The binder covered a patch of the Drosophila protein GH13090 that centered on an exposed strand edge, with a helix to one side and loops bearing histidines, methionines and phenylalanines around it.

Target sequence: MASNQDKTPGHRQGAEEMMSSLLIRENFEQEVLKAHNSYRTRHNAPPLQLNEQLSKLSTDWAKYLLAKNRMEHRQNSGYGENIYMASGGNLTGTDAVTSWYNEIHQYNWQRPSFQSNTGHFTQVVWRSSTQLGVGFARRGNTIYVVCNYDPPGNFMNQFPENVHPPK

Starting binder sequence: MNVDDYKFVLEVSFRARGERYTLLFPTADDEITEEKIAEAIEKAKRVLADSFDPDEMTDFEVRVHEL

A model of the two together, with the target as the first chain:
Amino acid sequence: MASNQDKTPGHRQGAEEMMSSLLIRENFEQEVLKAHNSYRTRHNAPPLQLNEQLSKLSTDWAKYLLAKNRMEHRQNSGYGENIYMASGGNLTGTDAVTSWYNEIHQYNWQRPSFQSNTGHFTQVVWRSSTQLGVGFARRGNTIYVVCNYDPPGNFMNQFPENVHPPK
Amino acid sequence: MNVDDYKFVLEVSFRARGERYTLLFPTADDEITEEKIAEAIEKAKRVLADSFDPDEMTDFEVRVHEL
């Protein structure tokens, strides 16, 4: 039968596991931020900055989506939002940003506007957005990634000034 | 995306290196055409181009889920 000594190593080990989880989360956030800002540079958009409170909101939603196995926007947050899900080995946070950005191939540069199939791309490069929240939730080989943006992008009358073509 | 709710999810799956991979592409599109299904397959290839040669990705399936 297991003994009571689990408390002593569990106490110190719990703090080390919490520090490891924070490091993993910080590395994931930086990976996603860097991917965004690489694409934004191509589109002459100012870099985003991570916002800790927004990342907590993103993480809470990613956990909800994973628990419910759903793809839906958070309601009434006041932020922009991109959502990604994938399953299989060796999947990364940069894959999420690549998925969102690759809608660029469907964007109509001759009539800049909201398009139902390019809204993830336009949010990634939206010039007026300045703050980024990054969250993820993982179970086995499945990952949900949520990004939130403040100010939100994709306002109908603001596409020409916020979505510039790539260099 | 900002205010528009997703209407469909395109579930793209394929085999590579002995495993099955799945990506979900949510969209606010009103309808899903064969061209949009073919583009979802190409999108998966582009997203994972750093992970796989296109020749490694086989047995593509697309399932369309209405929300």
């Amino acid at each position: 039968m297991a003994s009571n000594q689990d408390k002593t190593p569990g106490h110190r080990q719990g703090a080390e596991e919490m520090m490891s989880s924070l490091l993993i989360r910080e590395n994931f956030e930086q990976e996603v931020l860097k991917a965004h800002n690489s694409y934004r540079t191509r589109h002459n958009a100012p870099p985003l900055q991570l916002n800790e409170q927004l990342s907590k909101l993103s993480t809470d939603w990613a956990k909800y989506l994973l628990a419910k196995n759903r793809m839906e926007h958070r309601q009434n947050s006041g932020y922009g939002e991109n959502i990604y899900m994938a399953s299989g080995g060796n999947l990364t946070g940069t894959d999420a940003v690549t998925s969102w950005y690759n809608e660029i191939h469907q964007y109509n540069w001759q009539r800049p506007s909201f398009q139902s199939n390019t809204g993830h791309f336009t949010q990634v490069v939206w010039r007026s957005s300045t703050q980024l929240g990054v969250g993820f939730a993982r179970r086995g080989n499945t990952i949900y990634v949520v990004c939130n943006y403040d100010p939100p992008g994709n306002f109908m009358n603001q596409f020409p000034e916020n979505v510039h073509p790539p260099k | 995306m900002n205010v528009d709710d997703y209407k469909f999810v395109l579930e793209v799956s394929f085999r590579a290196r002995g495993e099955r991979y799945t990506l979900l592409f949510p969209t606010a599109d009103d309808e899903i055409t064969e061209e949009k299904i073919a583009e979802a397959i190409e999108k998966a290839k582009r997203v994972l181009a750093d992970s796989f040669d296109p020749d490694e990705m086989t047995d593509f399936e697309v399932r369309v889920h209405e929300l």

All structures and changes in binding described here were predicted, and none was measured.

The starting minibinder paired its second strand with target M85 and S87, laid its helix against the target's, and reached the loops with its N-terminus. Each candidate made several swaps in the parent sequence, the best binder so far, so none isolated a single swap. Residues below are the binder's unless assigned to the target.

The first candidate combined F25L, D29S and E39K. Strand residue F25 had grazed target S99, while loop residue D29 and helix residue E39 hydrogen-bonded to target S116 and Q106. Versus the parent sequence, it was probably a far weaker binder. No reliable pose emerged, though removing two hydrogen-bonding carboxylates may have contributed.

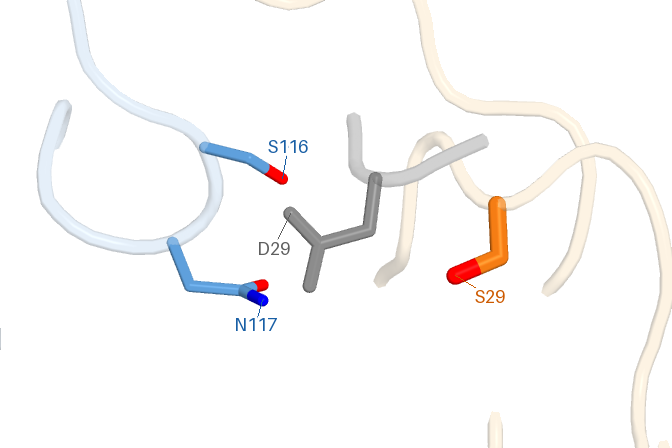
D29S near target S116 and N117, with the old side chain gray, the new one orange and target residues blue. Throughout, dashed lines are the polar contacts of just the one model drawn; the text follows the consensus of the predictions, so the two can differ.

Next came M1V, N2R, P26E and R46F. At the N-terminus, M1 had no lasting partner and N2 bonded to the backbone of target N154. Strand residue P26 rested on target M71, and helix residue R46 bonded to target N102. This candidate was predicted to bind far more tightly and became the parent sequence.

V1 and V3 now paired backbones with target M156 and N154, while R2 bonded to the backbones of target Y79 and G153 and lay against P152 and F155. E26 hydrogen-bonded to target H73 and H120, and F46 packed against target T98 and N102. A carboxylate suits histidines, which can donate hydrogen bonds, so the gain plausibly came from that pairing and a better anchored N-terminus.

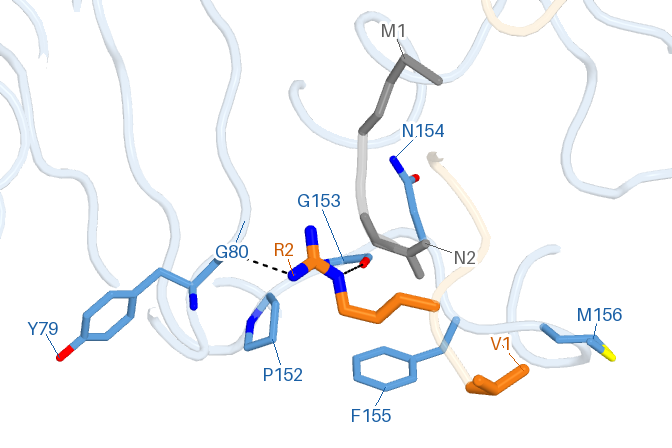
N2R and M1V near target Y79 and P152 through M156, with the old binder laid onto the new pose.

D4Q, Y21S and E26Y replaced a loop aspartate touching target F114 and N154, a strand tyrosine covering target G88 and G89, and the glutamate between the histidines. The predicted affinity trailed far behind the parent's. No placement was dependable, but serine covers little surface, and tyrosine may have been too bulky for the histidine site.

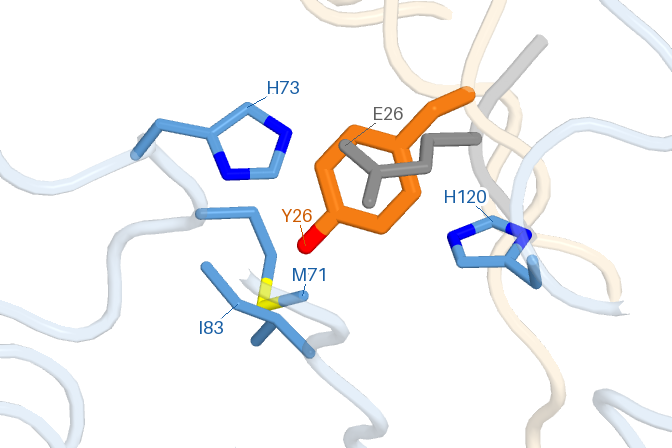
E26Y near target M71, H73 and H120.

R2M, T27N, K43T and F46H altered the arginine on the target's P152 loop, a strand threonine skimming target S116 and N117, a helix lysine salt-bridged to target E103, and the phenylalanine on target T98 and N102. With these in place, predicted binding fell sharply. M2 retained only target F155, the salt bridge vanished, and H46 traded packing for a backbone hydrogen bond to target N102. The losses probably added up.

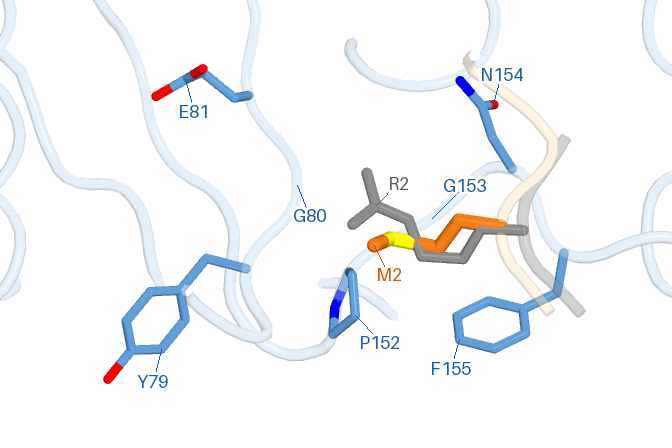
R2M near target Y79, P152, G153 and F155.

Another candidate carried E26Q, K43R, L48A and L67E. Besides the histidine partner and the salt-bridging lysine, it changed helix residue L48, which brushed target L91 and D95, and terminal L67, which brushed target M71. The swaps were thought to leave the binder much less able to bind. Without a credible pose, the cause stayed uncertain.

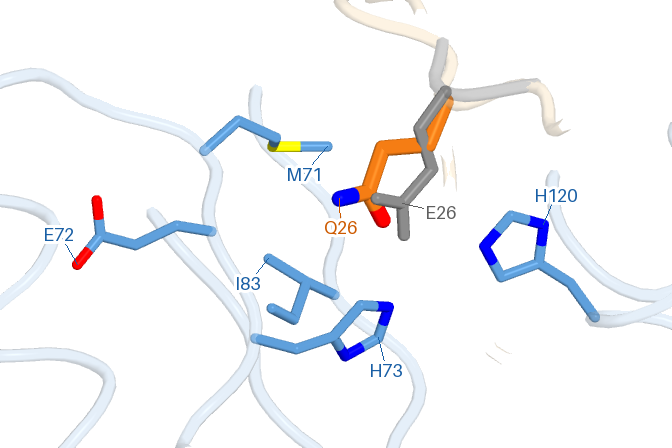
E26Q near target M71, H73 and H120.

K43E, V47I and L48E all lay in the helix, where K43 paired with target E103, V47 sat against target D95 and S99, and L48 lay near D95. In summary, this was a large predicted setback. No trustworthy complex formed, possibly because two new acids faced an already acidic target helix.

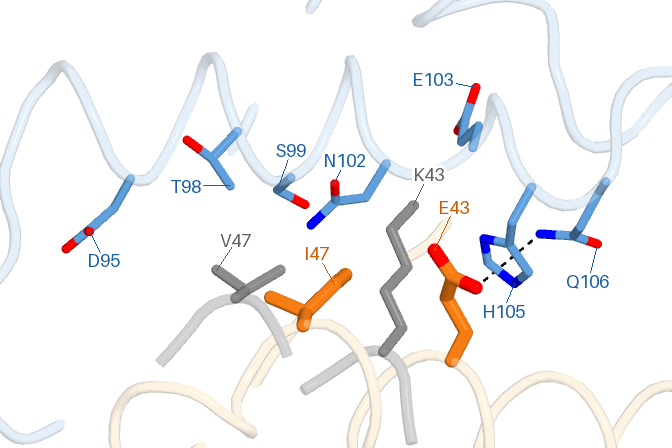
K43E and V47I near target D95, S99 and E103.

T22A, E26K, F46M and L48Y changed the threonine that paired backbones with target S87, the histidines' glutamate partner, and two helix residues near target T98 and L91. Against the parent sequence, this candidate was probably much the weaker binder. It docked differently, with binder K26 meeting the target's own E26 and E52. Charge reversal may have disfavored the original site.

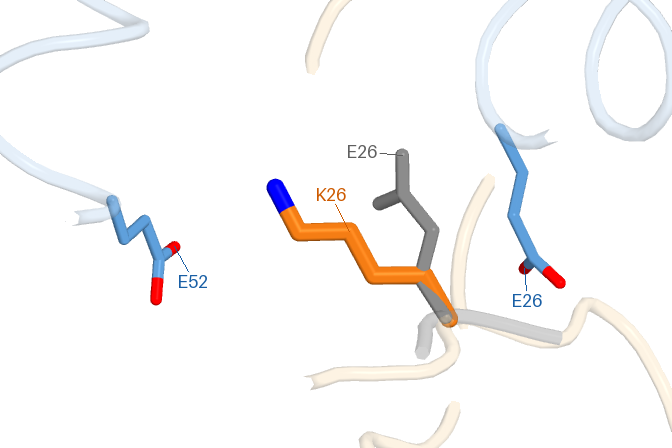
Binder swap E26K near target E26 and E52, with the old binder laid onto the new pose.

D4E, T22V, L23M and E26Q followed. D4 had touched target F114 and N154, T22 target S87, neighboring L23 target Y84 and A86, and E26 the histidines. The candidate was expected to bind far less tightly. E4 and V22 preserved their contacts, but M23 lost target A86, and Q26 left both histidines and rested on target M71. Since glutamine is nearly glutamate's size, this suggested that the charge mattered.

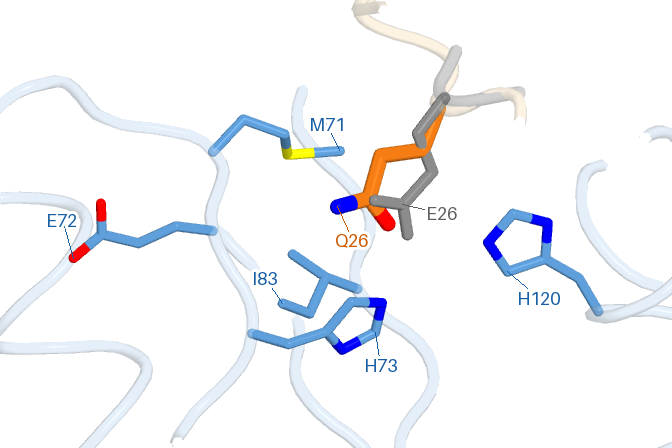
E26Q beside target M71, H73, I83 and H120.

V1M, V3A and E26S replaced two valines paired with target M156 and N154, the second also packed against target F114, M156 and F159, along with the glutamate. The modelled affinity lagged well behind the parent's. Both backbone pairings disappeared, and S26 seemed too short to bridge the histidines, so two anchors apparently loosened together.

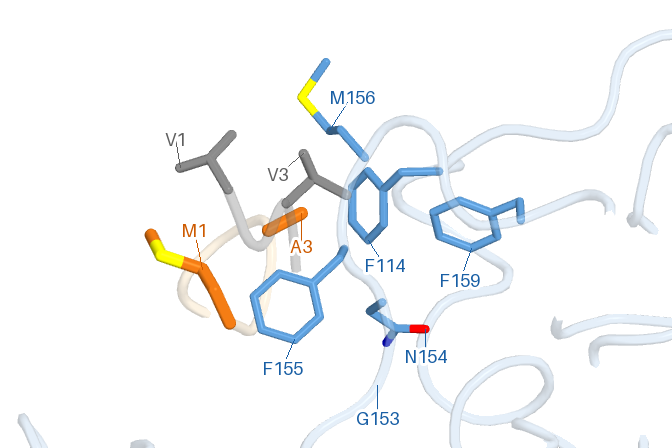
V3A and V1M near target F114, N154, M156 and F159.

D4H, E26Y and A28L again changed the partners of target N154 and the histidines, plus a loop alanine that touched target F114 and paired backbones with S116. Predicted binding dropped steeply. No pose was convincing, though three larger side chains might have crowded these loops.

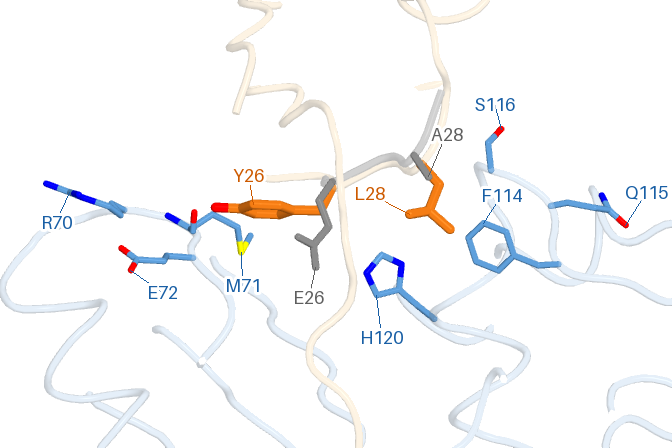
E26Y and A28L near target M71, F114, S116 and H120, with the variant laid onto the earlier design's pose.

R2Q, D4Y and E19Q altered the residues holding target Y79, G153 and N154, and a strand glutamate just reaching target G89 and N141. They were thought to leave the binder less able to bind. Y4 spread across target F114, S116, G119 and N154, and Q19 bonded to target G88. However, Q2 lost contact and V1 and V3 came unpaired, which probably outweighed the added packing.

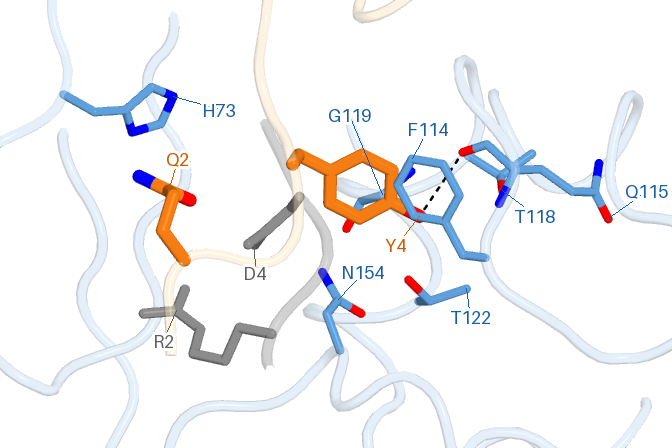
D4Y and R2Q near target F114, Q115, G119 and N154.

V3L, D4L, F25M and A28N changed three residues gathered around target F114, plus the phenylalanine grazing target S99. The prediction amounted to a major setback. N28 still bonded to target S116, but L3 left target F114, L4 found no partner, and the N-terminal backbone pairing broke. Extra hydrophobicity apparently could not replace that fit.

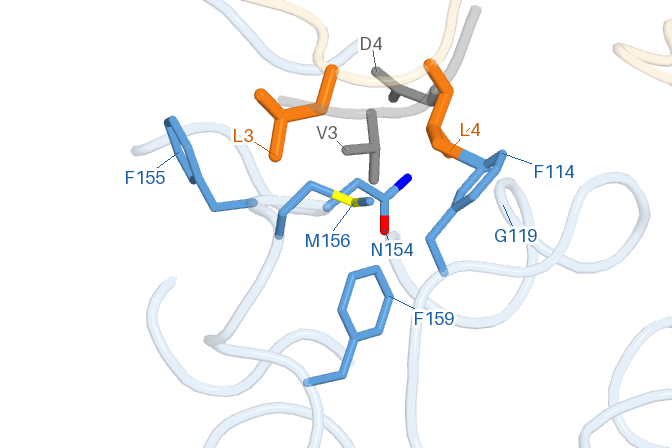
V3L and D4L near target F114, N154 and M156.

V1A, R2N and V47I replaced the residues gripping target M156, the P152 loop, and D95 and S99. Relative to the parent sequence, this was probably a much weaker binder. A1 and N2 only skimmed the loop, and I47 lost target D95, again suggesting a cost to loosening the N-terminus.

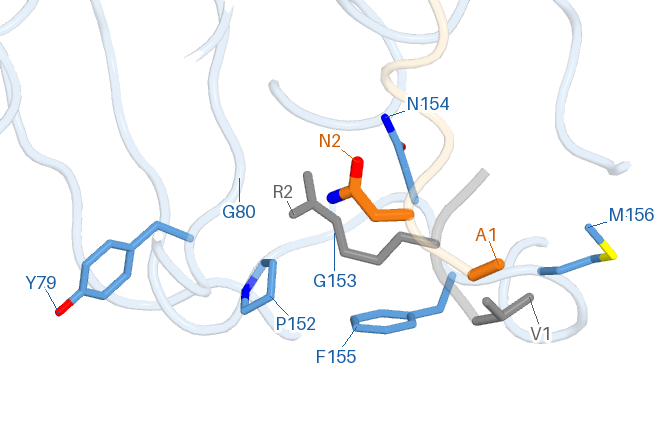
R2N and V1A near target Y79, P152, F155 and M156.

Then came D5N, L24A and S51R. Loop residue D5 had grazed target F114, strand residue L24 packed on target M71 and M85, and S51, just beyond the helix, had no regular partner. This candidate was predicted to bind more tightly and became the parent sequence.

A24 kept both methionine contacts and its backbone pairing, while N5 made no lasting contact. R51 formed a salt bridge with target D95, bonded to the backbone of N90 and lay against L91. That long, positive side chain was the likeliest source of the gain, although K43 lost its salt bridge.

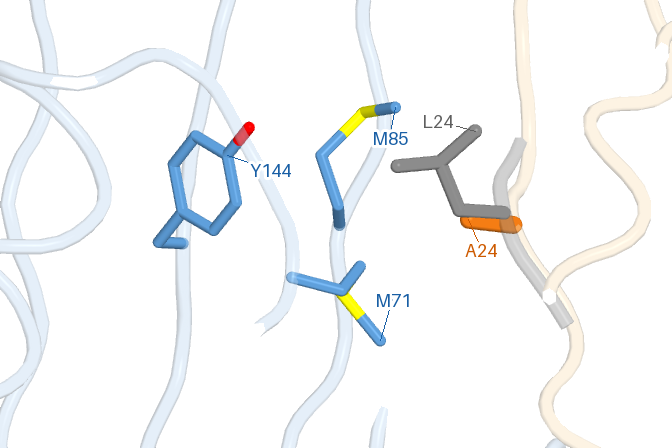
L24A near target M71, M85 and Y144.

R20E, T27N and L48K changed two residues lightly touching target S87, G88 and L91, and the threonine that now bonded to target S116 and N117. The computed affinity trailed the new parent's. N27 lost both bonds, and E19 lost its recently formed ones to target G89 and N141, perhaps loosening both ends of the strand.

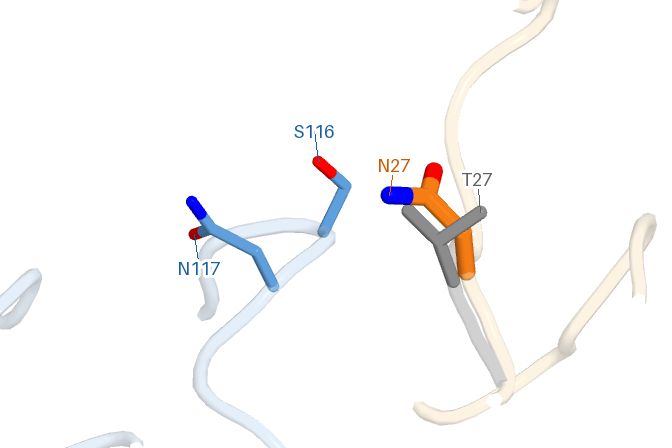
T27N near target S116 and N117.

D4N, E19R, D29G and E39N removed four acids that hydrogen-bonded, respectively, to target N154, G89 and N141, S116 and N117, and Q106. With these swaps, predicted binding fell. R19 found the backbone of target G88, but the other three made little or no contact. New bonds from N5 and Y6 apparently did not compensate.

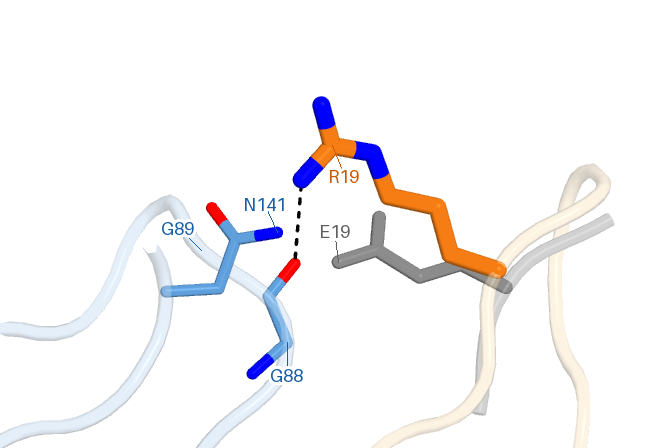
E19R near target G88, G89 and N141.

V1R, R2Q and T27R altered the partners of target M156, of Y79, P152 and F155, and of S116 and N117. The binder was thought to remain about as able to bind, and the parent sequence was kept. R1 preserved the backbone pairing, Q2 held only target F155, and R27 lost its hydrogen bonds. New backbone bonds from A28 and D29 to target S116 may have offset the losses.

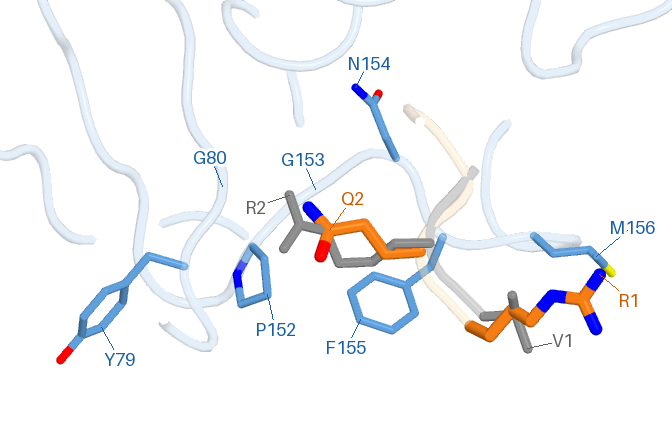
R2Q and V1R near target Y79, P152, F155 and M156.

V3A, R20P and K43G changed the valine against target F114, M156 and F159, the strand arginine skimming target S87 and G88, and the lysine, by now only brushing target Q106 and N117. Overall, this was a predicted improvement, and it became the parent sequence.

A3 lost target F159 but, unlike in the earlier V3A candidate, kept its pairing with N154. P20 and G43 hardly touched the target, while Y21 gained contacts with target G89 and L91, K36 bonded to target N117, and E19 let go. The benefit may have been indirect, and the contacts did not settle it.

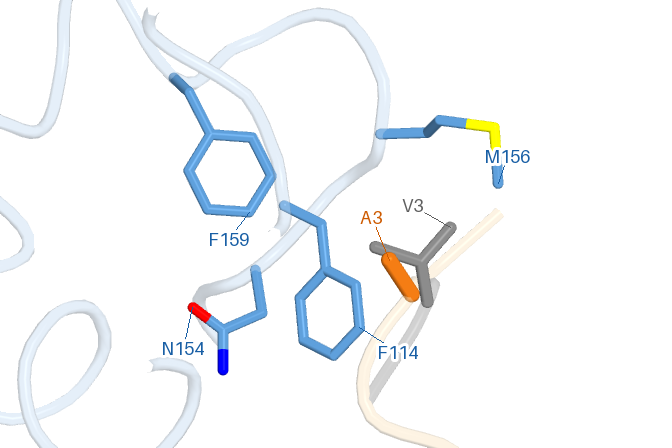
V3A near target F114, N154, M156 and F159.

F25P, T27N and L48W replaced residues that grazed target S99, bonded to target N117 and brushed target L91. Versus the parent sequence, this candidate was probably far weaker. No pose could be trusted, but proline lacks a backbone NH and may have disrupted the binder's strand.

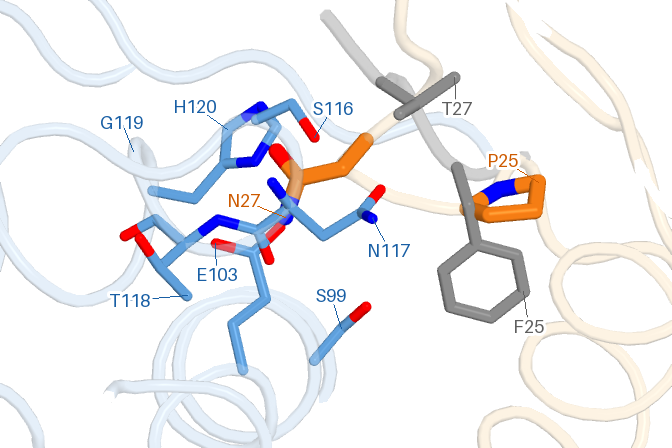
T27N and F25P near target S99, S116 and N117, with the variant laid onto the earlier design's pose.

The best design was therefore the V3A, R20P and K43G candidate, which also inherited M1V, N2R, D5N, L24A, P26E, R46F and S51R. Its interface was confidently modelled, and it was predicted to bind far better than the start.

Final binder sequence: VRADNYKFVLEVSFRARGEPYTLAFETADDEITEEKIAEAIEGAKFVLADRFDPDEMTDFEVRVHEL

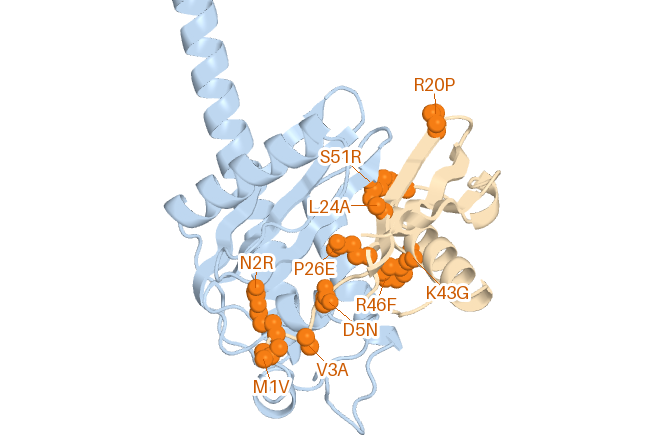
The whole final complex, with the target pale blue, the binder pale orange and side chains that differ from the start as orange spheres.

The predictions favored two stretches of backbone pairing: binder positions 22 and 24 with target S87 and M85, and positions 1 and 3 with target M156 and N154. Alanine sufficed at 3 and 24, and arginine at 2 added contacts, though it was not indispensable. Among side chains, the most consistent preference was glutamate at 26, between target H73 and H120, since every candidate replacing it fared far worse.

Around that core, the predictions favored aspartates at 4 and 29 for target N154 and the S116 loop, tyrosine at 21 over target G88 and G89, phenylalanine at 46 against target T98 and N102, and arginine at 51 for target D95. With the caution that swaps always came in groups, they argued against new acids facing the target helix, bulky residues at 4 and 28, proline at 25, and changes that unpaired the N-terminus.